# Design review: a minibinder for FliW

The target is the flagellar biosynthesis protein FliW from Arcobacteraceae.

Target sequence: MYKIELPLLGFENIKELNIKTIDNNFSTLILNENKKLNINIVDISYFKKMNFNFNIDDEVLKKLHIHEQKDFKIYFCVVMQNPIEDSIVNLAAPILINEKHKLIGQYVIKNKIPKLLTTLKDNIL

Starting binder: MIRYKVLTDEKPGEAVDEVEIPEDASLKEVDDAAQALIYKLDVDDVTLLSVDDEGGVREVTVVKEN

Predicted structure:
């Protein structure tokens, strides 16, 4: 069970969730006990080259118990499609996970980014 | 009210319906609305995707209840 320290957009009332690992790149956020409401996520490392930069506020780092880069991983929410290459990736609000402390948050990027959505076939952001 | 595009595997990347759900909807209310769409469309799941004017992106996948 992970504690939500930054609210999920559209689901601000939930305070905890479970995470199911699919493989090295993909996981699923399970929002309810019957496992019917899910958000799929992909590790940022899935993308070959990432020209995607954003700053994380000190308050957010404190809430997620992040003191250095190794304390957390960055994921994007993804709408899975068939074929998988057409899956839709949410770049606007990455998911930050501190696995050691079981903390998760959705960080809404504050600066304007050129592209809100992409697909898994785009290896360069 | 949040207007969601409804996505399925039937037409990848293309919305097959739209639904409006209150911003303060509970998980049950979201699930109930999505289940109605699942049965209407005769699919195993739907994804609700919304992009607002401020660039906020919301998504959730809802699996058919047995």
């Amino acid at each position: 069970m992970y504690k939500i320290e930054l609210p999920l957009l559209g689901f601000e009332n939930i305070k905890e969730l479970n995470i199911k690992t699919i493989d090295n790149n993909f996981s699923t956020l399970i929002l309810n006990e019957n496992k019917k409401l899910n958000i799929n996520i992909v590790d940022i490392s899935y993308f070959k080259k990432m020209n995607f930069n954003f700053n994380i506020d000190d308050e957010v780092l404190k809430k997620l118990h992040i003191h250095e880069q190794k304390d957390f991983k960055i994921y994007f929410c993804v709408v899975m499609q068939n074929p998988i290459e057409d899956s839709i990736v949410n770049l606007a609000a990455p998911i930050l996970i501190n696995e050691k402390h079981k903390l998760i948050g959705q960080y809404v990027i504050k600066n304007k980014i050129p592209k809100l959505l992409t697909t898994l076939k785009d290896n360069i952001l | 009210m949040i207007r969601y595009k409804v996505l399925t595997d039937e037409k990848p990347g293309e919305a097959v319906d739209e639904v409006e759900i209150p911003e303060d909807a509970s998980l049950k209310e979201v699930d109930d609305a999505a289940q109605a769409l699942i049965y209407k469309l005769d699919v195993d799941d739907v994804t609700l995707l919304s992009v607002d004017d401020e660039g906020g992106v919301r998504e959730v996948t809802v699996v058919k209840e047995n």

All structures and binding outcomes here are computed predictions, not measurements.

## 1. D9K, V30I, T61Q, V63L

Under these swaps, predicted affinity for the target goes up, and the candidate becomes the working design. In a binder loop, Asp9 only grazes the target, whereas Lys9 rests against target Met80 and Asn82 and pairs backbones with the latter. On the binder's fourth strand, Gln61 keeps the backbone hydrogen bond to target Asn38 and adds a bond to Asn40, while Leu63 preserves the pairing with target Lys36. Binder Ile30, in the helix, retains target Leu37 but loses Phe11. The added hydrogen bonds may explain the gain, though no swap is isolated.

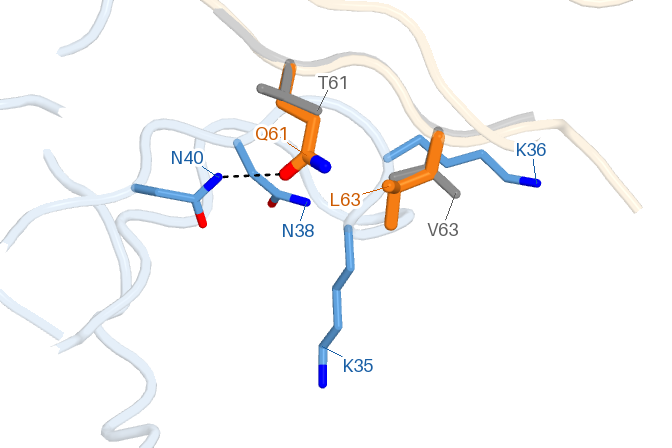
T61Q and V63L near target Lys36, Asn38 and Asn40, with old side chains gray, new ones orange and target residues blue. Each close-up shows one of several predicted models, with close polar atoms joined by dashes; only those that persist from model to model count as bonds in the text.

## 2. G13V, V57Q, E59Y

What these swaps do is sharply reduce predicted binding. In the working design, loop residue Gly13 hydrogen-bonds through its backbone to target Gln81. On the fourth strand, Val57 lies against target Asn90 and Leu117, and Glu59 against target Cys77 and Val79. Every replacement is larger, so crowding is plausible, but the candidate has no reliable pose to confirm it.

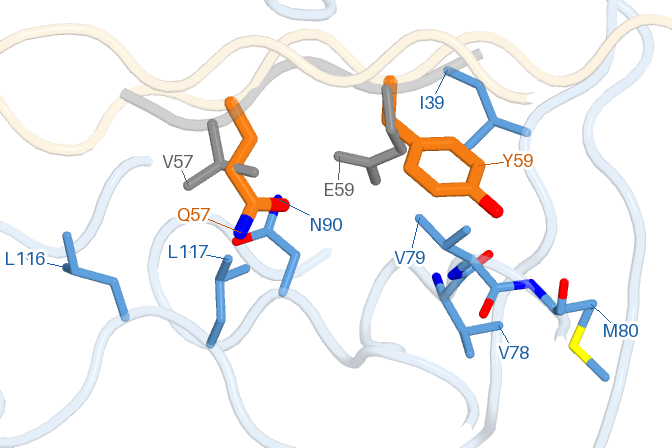
E59Y and V57Q laid onto the earlier pose, near target Val79, Asn90 and Leu117.

## 3. G13P, L63M, E65R

Modelled with the target, this candidate is seemingly a much weaker binder. Its placement is uncertain. Binder Leu63 and Glu65 both touch target Lys36 before the swaps. Proline at binder position 13 removes the backbone NH and restricts the loop, which could disturb the bond to target Gln81.

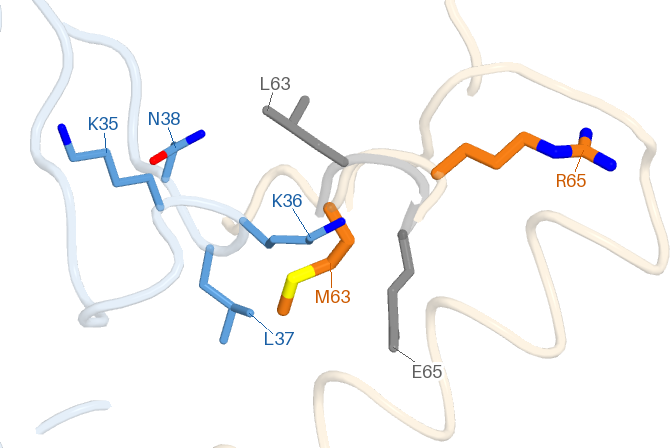
L63M and E65R laid onto the earlier pose, near target Lys35, Lys36 and Leu37.

## 4. Q35N, E59Q, E65Q

The predicted effect on binding is strongly detrimental. The binder adopts a different pose: Gln59 leaves target Cys77 and Val79 to hydrogen-bond with Leu9, Asn90 and Gln106. Binder residue 65 moves from target Lys36 to Leu116, and the helix's Asn35 finds no lasting partner. New hydrogen bonds apparently do not compensate for the original fit.

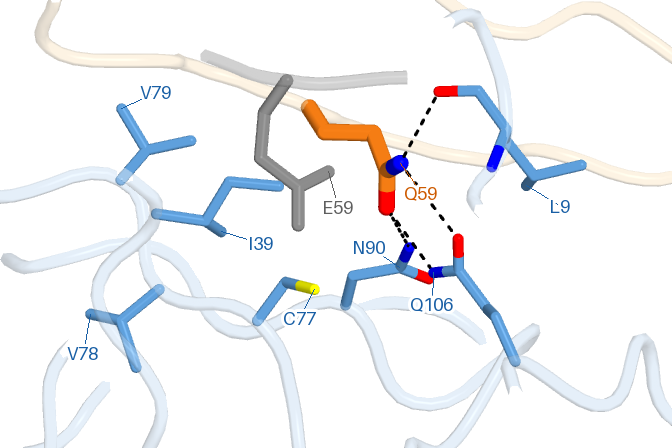
E59Q with target Leu9, Cys77, Val79, Asn90 and Gln106.

## 5. P12E, G56P, L63Y

Under these swaps, computed affinity drops steeply. Binder Pro12 sits against target Gln81 and Asp86, while Glu12 only brushes that region. Binder Tyr63 keeps the backbone bond to target Lys36 but loses the packing, and binder Lys9 releases target Met80. Pro56 gains contact with target Leu9 and Val108, seemingly too little to offset these losses.

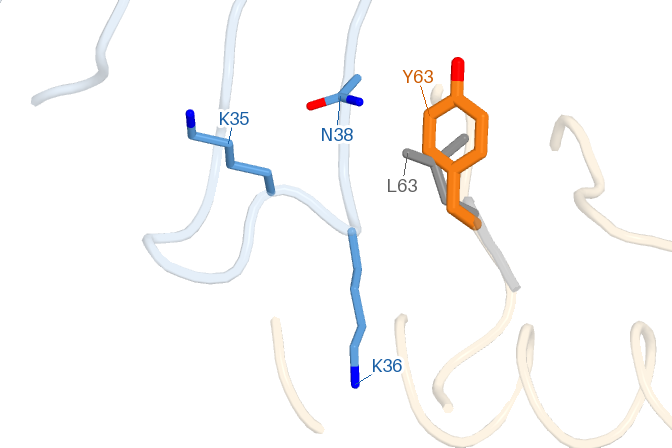
L63Y beside target Lys35, Lys36 and Asn38.

## 6. P12L, G13D, V62F, L63V

What this set does, basically, is cut predicted binding severely. No dependable complex emerges. The swaps alter both the binder loop facing target Gln81 and the strand along target Lys36 and Leu37. A proline-glycine pair often shapes a turn, so replacing it may distort the loop.

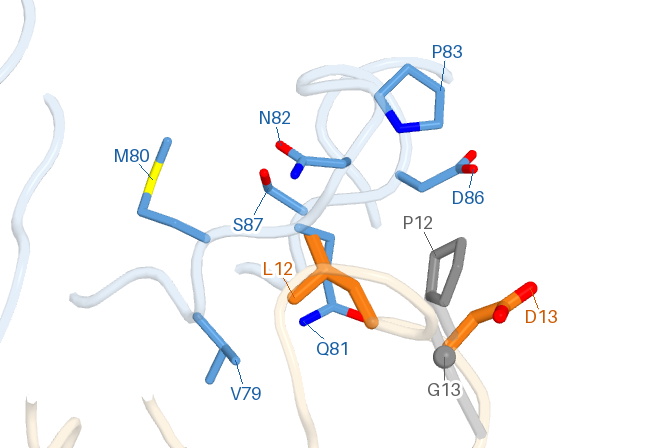
P12L and G13D laid onto the earlier pose, near target Gln81, Asn82 and Asp86.

## 7. L27P, G56I, V60I

Modelled in complex, this candidate is seemingly a stronger binder, and it becomes the working design. Binder Ile60 keeps target Phe11 and Leu37 and also reaches Asn38, while Ile56, like the glycine before it, only skims the target. In the helix, Pro27 retains target Phe11 and Ile14 but gives up Asn32 and Leu37. Proline can suit the start of a helix, but these mixed contacts do not clearly explain the gain.

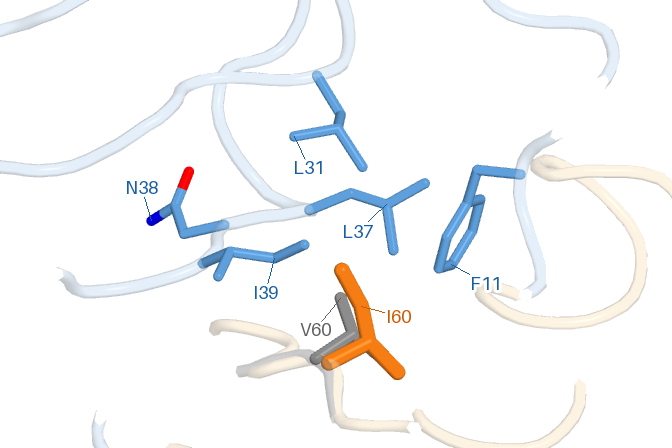
V60I among target Phe11, Leu37, Asn38 and Ile39.

## 8. S26L, I56L, I60V

The predicted effect on binding is favorable, and all three swaps enter the working design. Binder Leu56 settles against target Leu9 and Val108, which isoleucine only grazes. Leucine branches farther from the backbone and may reach this nonpolar patch more easily. Binder Leu26 lightly touches target Asn13, where serine has no steady partner, and the restored Val60 keeps target Phe11 and Leu37 while dropping Asn38. Credit cannot be assigned to one swap.

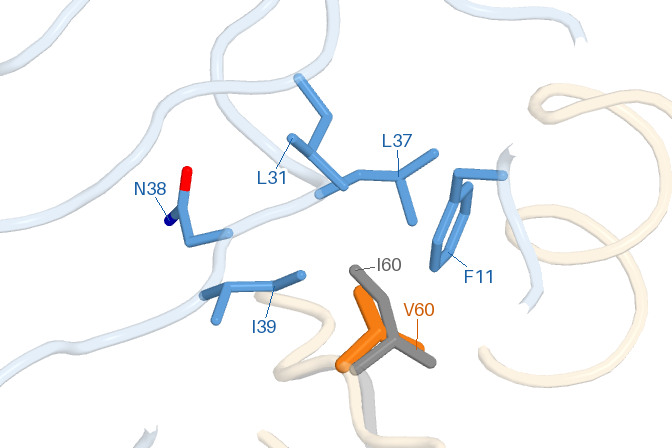
I60V among target Phe11, Leu37, Asn38 and Ile39.

## 9. P27I, E59D, Q61R

Under these swaps, expected affinity falls a long way. The candidate cannot be placed reliably. In the working design, Pro27 touches target Ile14, Glu59 hydrogen-bonds to target Asn90, and Gln61 to target Asn40. Aspartate keeps the charge but may be too short, and arginine may fit poorly in glutamine's place.

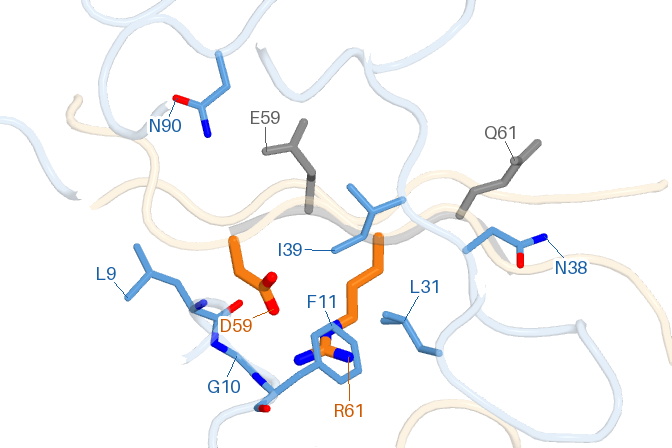
E59D and Q61R laid onto the earlier pose, near target Asn38, Ile39 and Asn90.

## 10. E59S, V62W, L63Q

What these swaps do is greatly weaken modelled binding. The short Ser59 loses both the contact with target Cys77 and the bond to Asn90. Binder Trp62 spans target Leu37 and Lys36, while Gln63 keeps only its backbone bond. Binder Lys9 and Leu56 also lose contacts, suggesting that the disturbance spreads across the interface.

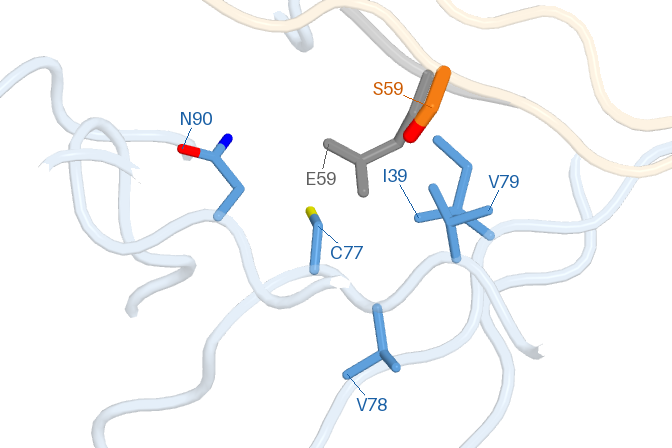
E59S with target Ile39, Cys77, Val79 and Asn90.

## 11. L7I, P27L, G55W, Q61T

This candidate, as modelled, appears to bind far more weakly. The pose changes: binder residue 61 abandons target Asn38 and Asn40 for Asn90, Ala92 and Ala93. Binder Trp55 now meets target Asn38, Ile7 meets target Leu9, and Leu27 meets target Leu117 and Thr118. Since Leu27 and Thr61 both fit the starting pose, the bulky tryptophan is a reasonable but unproven suspect.

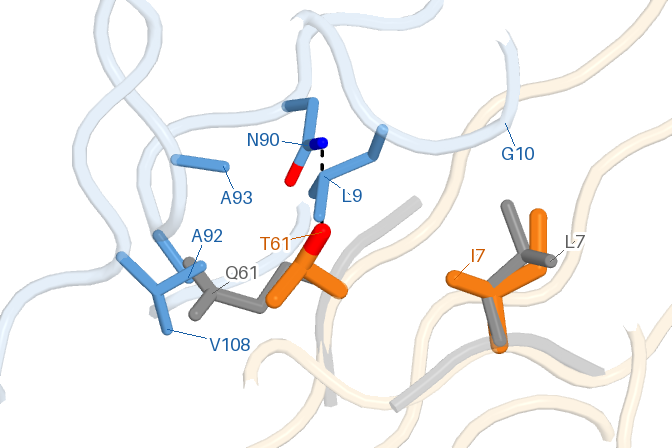
Q61T and L7I, with the old binder laid onto the new pose, near target Leu9, Asn90 and Ala92.

## 12. P27L, L49I, E59L, L63E

The computed effect on binding is severely detrimental. No trustworthy pose results. Binder Leu49 only brushes target Val79 and Ile88 beforehand, so has little contact to lose. Leucine at 59, however, cannot reproduce glutamate's side-chain bond to target Asn90. Placing Glu63 by target Lys36 might suggest a salt bridge, but it does not rescue this combination.

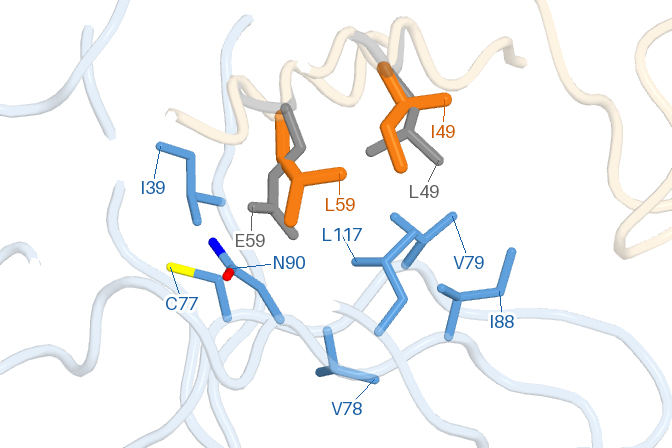
E59L and L49I laid onto the earlier pose, near target Cys77, Val79, Ile88 and Asn90.

## 13. G13N, P27L, V60G

Under these swaps, predicted affinity goes down sharply. The complex is left unresolved. Glycine at binder position 60 removes the side chain that covers target Phe11 and Leu37, and generally favors strands less than valine. Asn13 may separately upset the binder loop beside target Gln81.

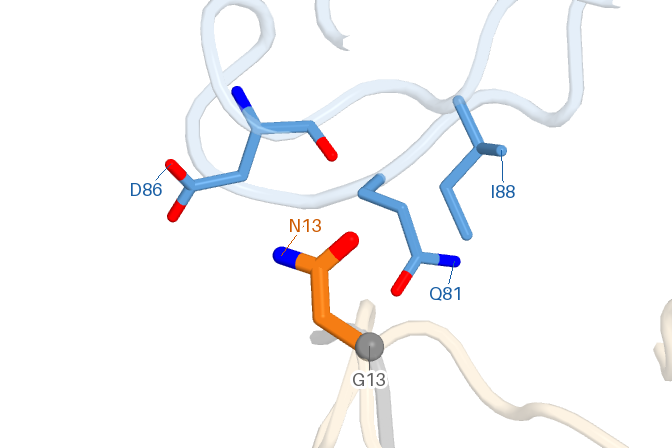
G13N laid onto the earlier pose, near target Gln81, Asp86 and Ile88.

## 14. K9Y, I30S, V57M

What this trio does is reduce expected binding by a wide margin. With no reliable pose, only the old contacts offer clues. Binder Ile30 lies against target Phe11 in the working design, a nonpolar contact that serine is unlikely to replace. Tyr9 and Met57 also reshape the binder where it meets target Met80 and Leu117, respectively.

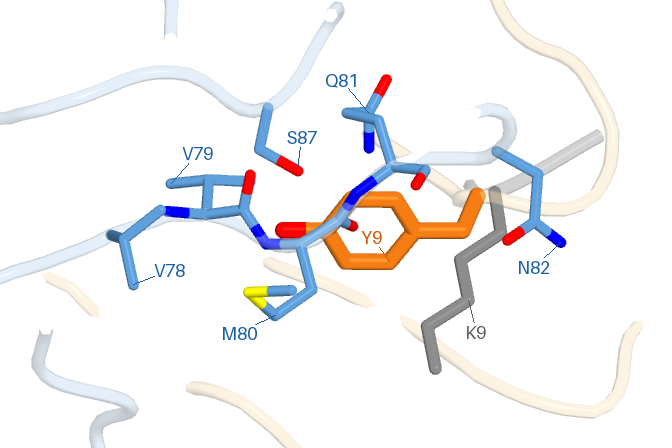
K9Y laid onto the earlier pose, near target Met80, Gln81 and Asn82.

## 15. G55A, V57K, L63M

Modelled with FliW, this candidate looks like a much weaker binder. Its docking is uncertain. Lys57 brings a long, charged side chain to where valine meets target Asn90 and Leu117, a likely mismatch. Ala55 adds bulk near target Ala92 and Leu116, and Met63 changes the partner of target Lys36, so either could contribute.

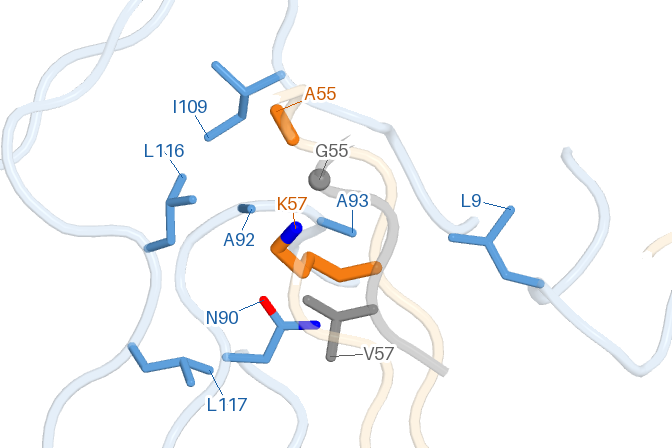
V57K and G55A with target Asn90, Ala92, Leu116 and Leu117.

## 16. K9S, K11T, P12T, I30R

The effect on predicted binding is heavily unfavorable. No credible placement is found. The loop swaps remove binder Lys9 and Pro12, which together cover target Met80 through Asn82, along with the peripheral Lys11. Arg30 could also put a charge against target Phe11, so both loop and helix may suffer.

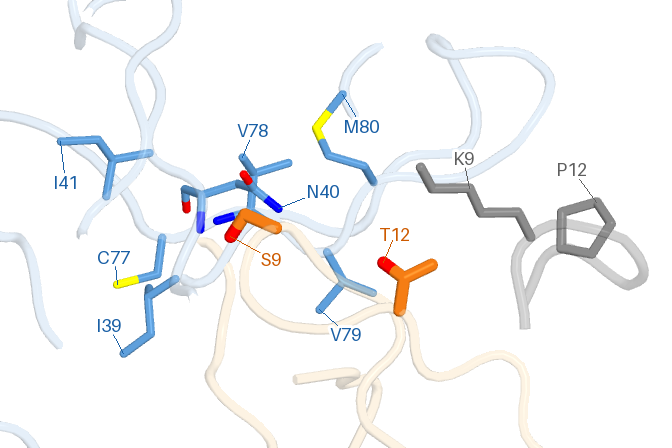
K9S and P12T laid onto the earlier pose, with target Cys77, Val79 and Met80.

## 17. L7Q, K9S, L63M

Under these swaps, modelled affinity declines greatly. Binder Gln7 gains a hydrogen bond to target Gln81, and Met63 keeps leucine's contacts with target Lys36. Ser9, however, loses target Met80 and scarcely reaches Asn82, while binder Glu59 loses its bond to target Asn90. A looser grip by the loop is one plausible cause.

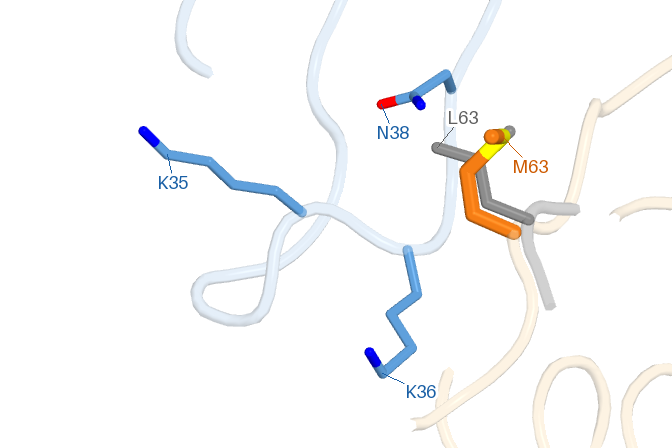
L63M beside target Lys35, Lys36 and Asn38.

## 18. G13D, D31E, Q61L

What these swaps do, in the prediction, is weaken binding drastically. The binder shifts to another pose. Its residue 13 loses target Gln81, and its residue 31 moves from target Leu37 to Leu116. Leu61 trades the hydrogen bonds with target Asn38 and Asn40 for Leu9, Ala92, Ala93 and Val108, perhaps because a greasy side chain prefers that patch.

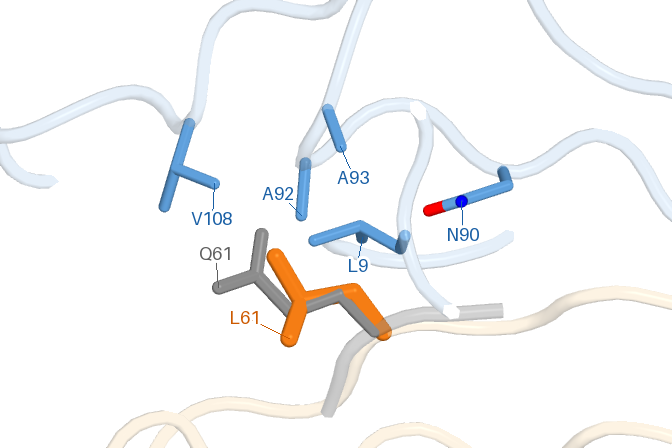
Q61L, with the old binder laid onto the new pose, near target Leu9, Ala92, Ala93 and Val108.

## 19. T8Y, K9H, I30R, V62Q

In the modelled complex, this candidate seems a far weaker binder. Its position is unreliable. Binder Ile30 and Val62, which cover target Phe11 and Leu37 respectively, become charged or polar, probably a poor match for that surface. Tyr8 and His9 simultaneously put rings into the loop facing target Met80 through Asn82.

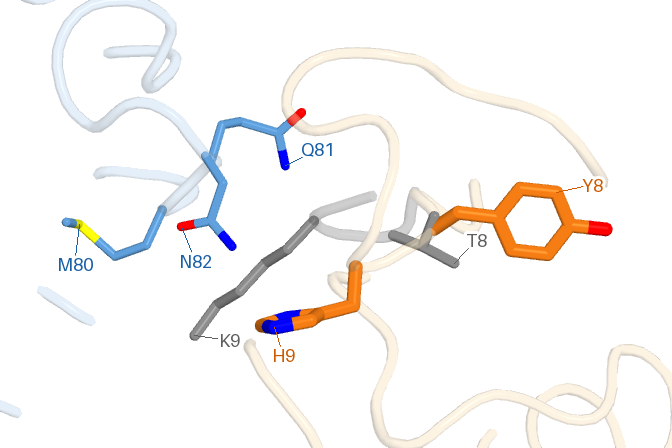
K9H and T8Y laid onto the earlier pose, near target Met80, Gln81 and Asn82.

## What the predictions favor

Candidate 8 is the best design, predicted to bind far better than the start. It carries D9K, S26L, L27P, V30I, G56L, T61Q and V63L, and its interface is modelled with confidence.

Final binder: MIRYKVLTKEKPGEAVDEVEIPEDALPKEIDDAAQALIYKLDVDDVTLLSVDDEGLVREVQVLKEN

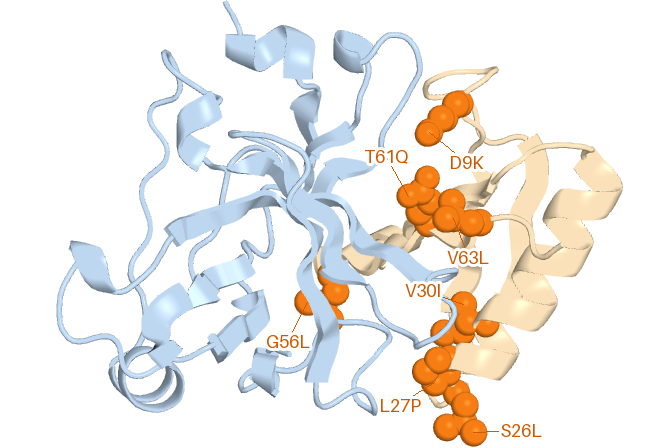
The final complex, with the target pale blue, the binder pale orange and side chains that differ from the start as orange spheres.

Because the swaps come in groups, preferences at single positions are inferences. The predictions favor a fourth strand whose backbone pairs with target Asn38 and Lys36 through binder Gln61 and Leu63, with glutamine also bonding to target Asn40. Moderate aliphatic side chains line this strand: Leu56 on target Leu9 and Val108, Val57 on target Leu117, and Val60 and Val62 around target Leu37. Binder Glu59 supplies the reach and polarity to meet target Cys77 and Asn90, and every candidate replacing it fares far worse.

In the binder helix, the favored Pro27 and Ile30 offer nonpolar surfaces to target Ile14 and Phe11. In the binder loop, a long Lys9, a rigid Pro12 and a small Gly13 hold target Met80 through Asn82. The predictions argue against replacing Gly13 or Glu59, trimming Lys9 to serine, stripping the side chain from position 60, or putting polar or charged residues at binder positions 30, 57 and 62.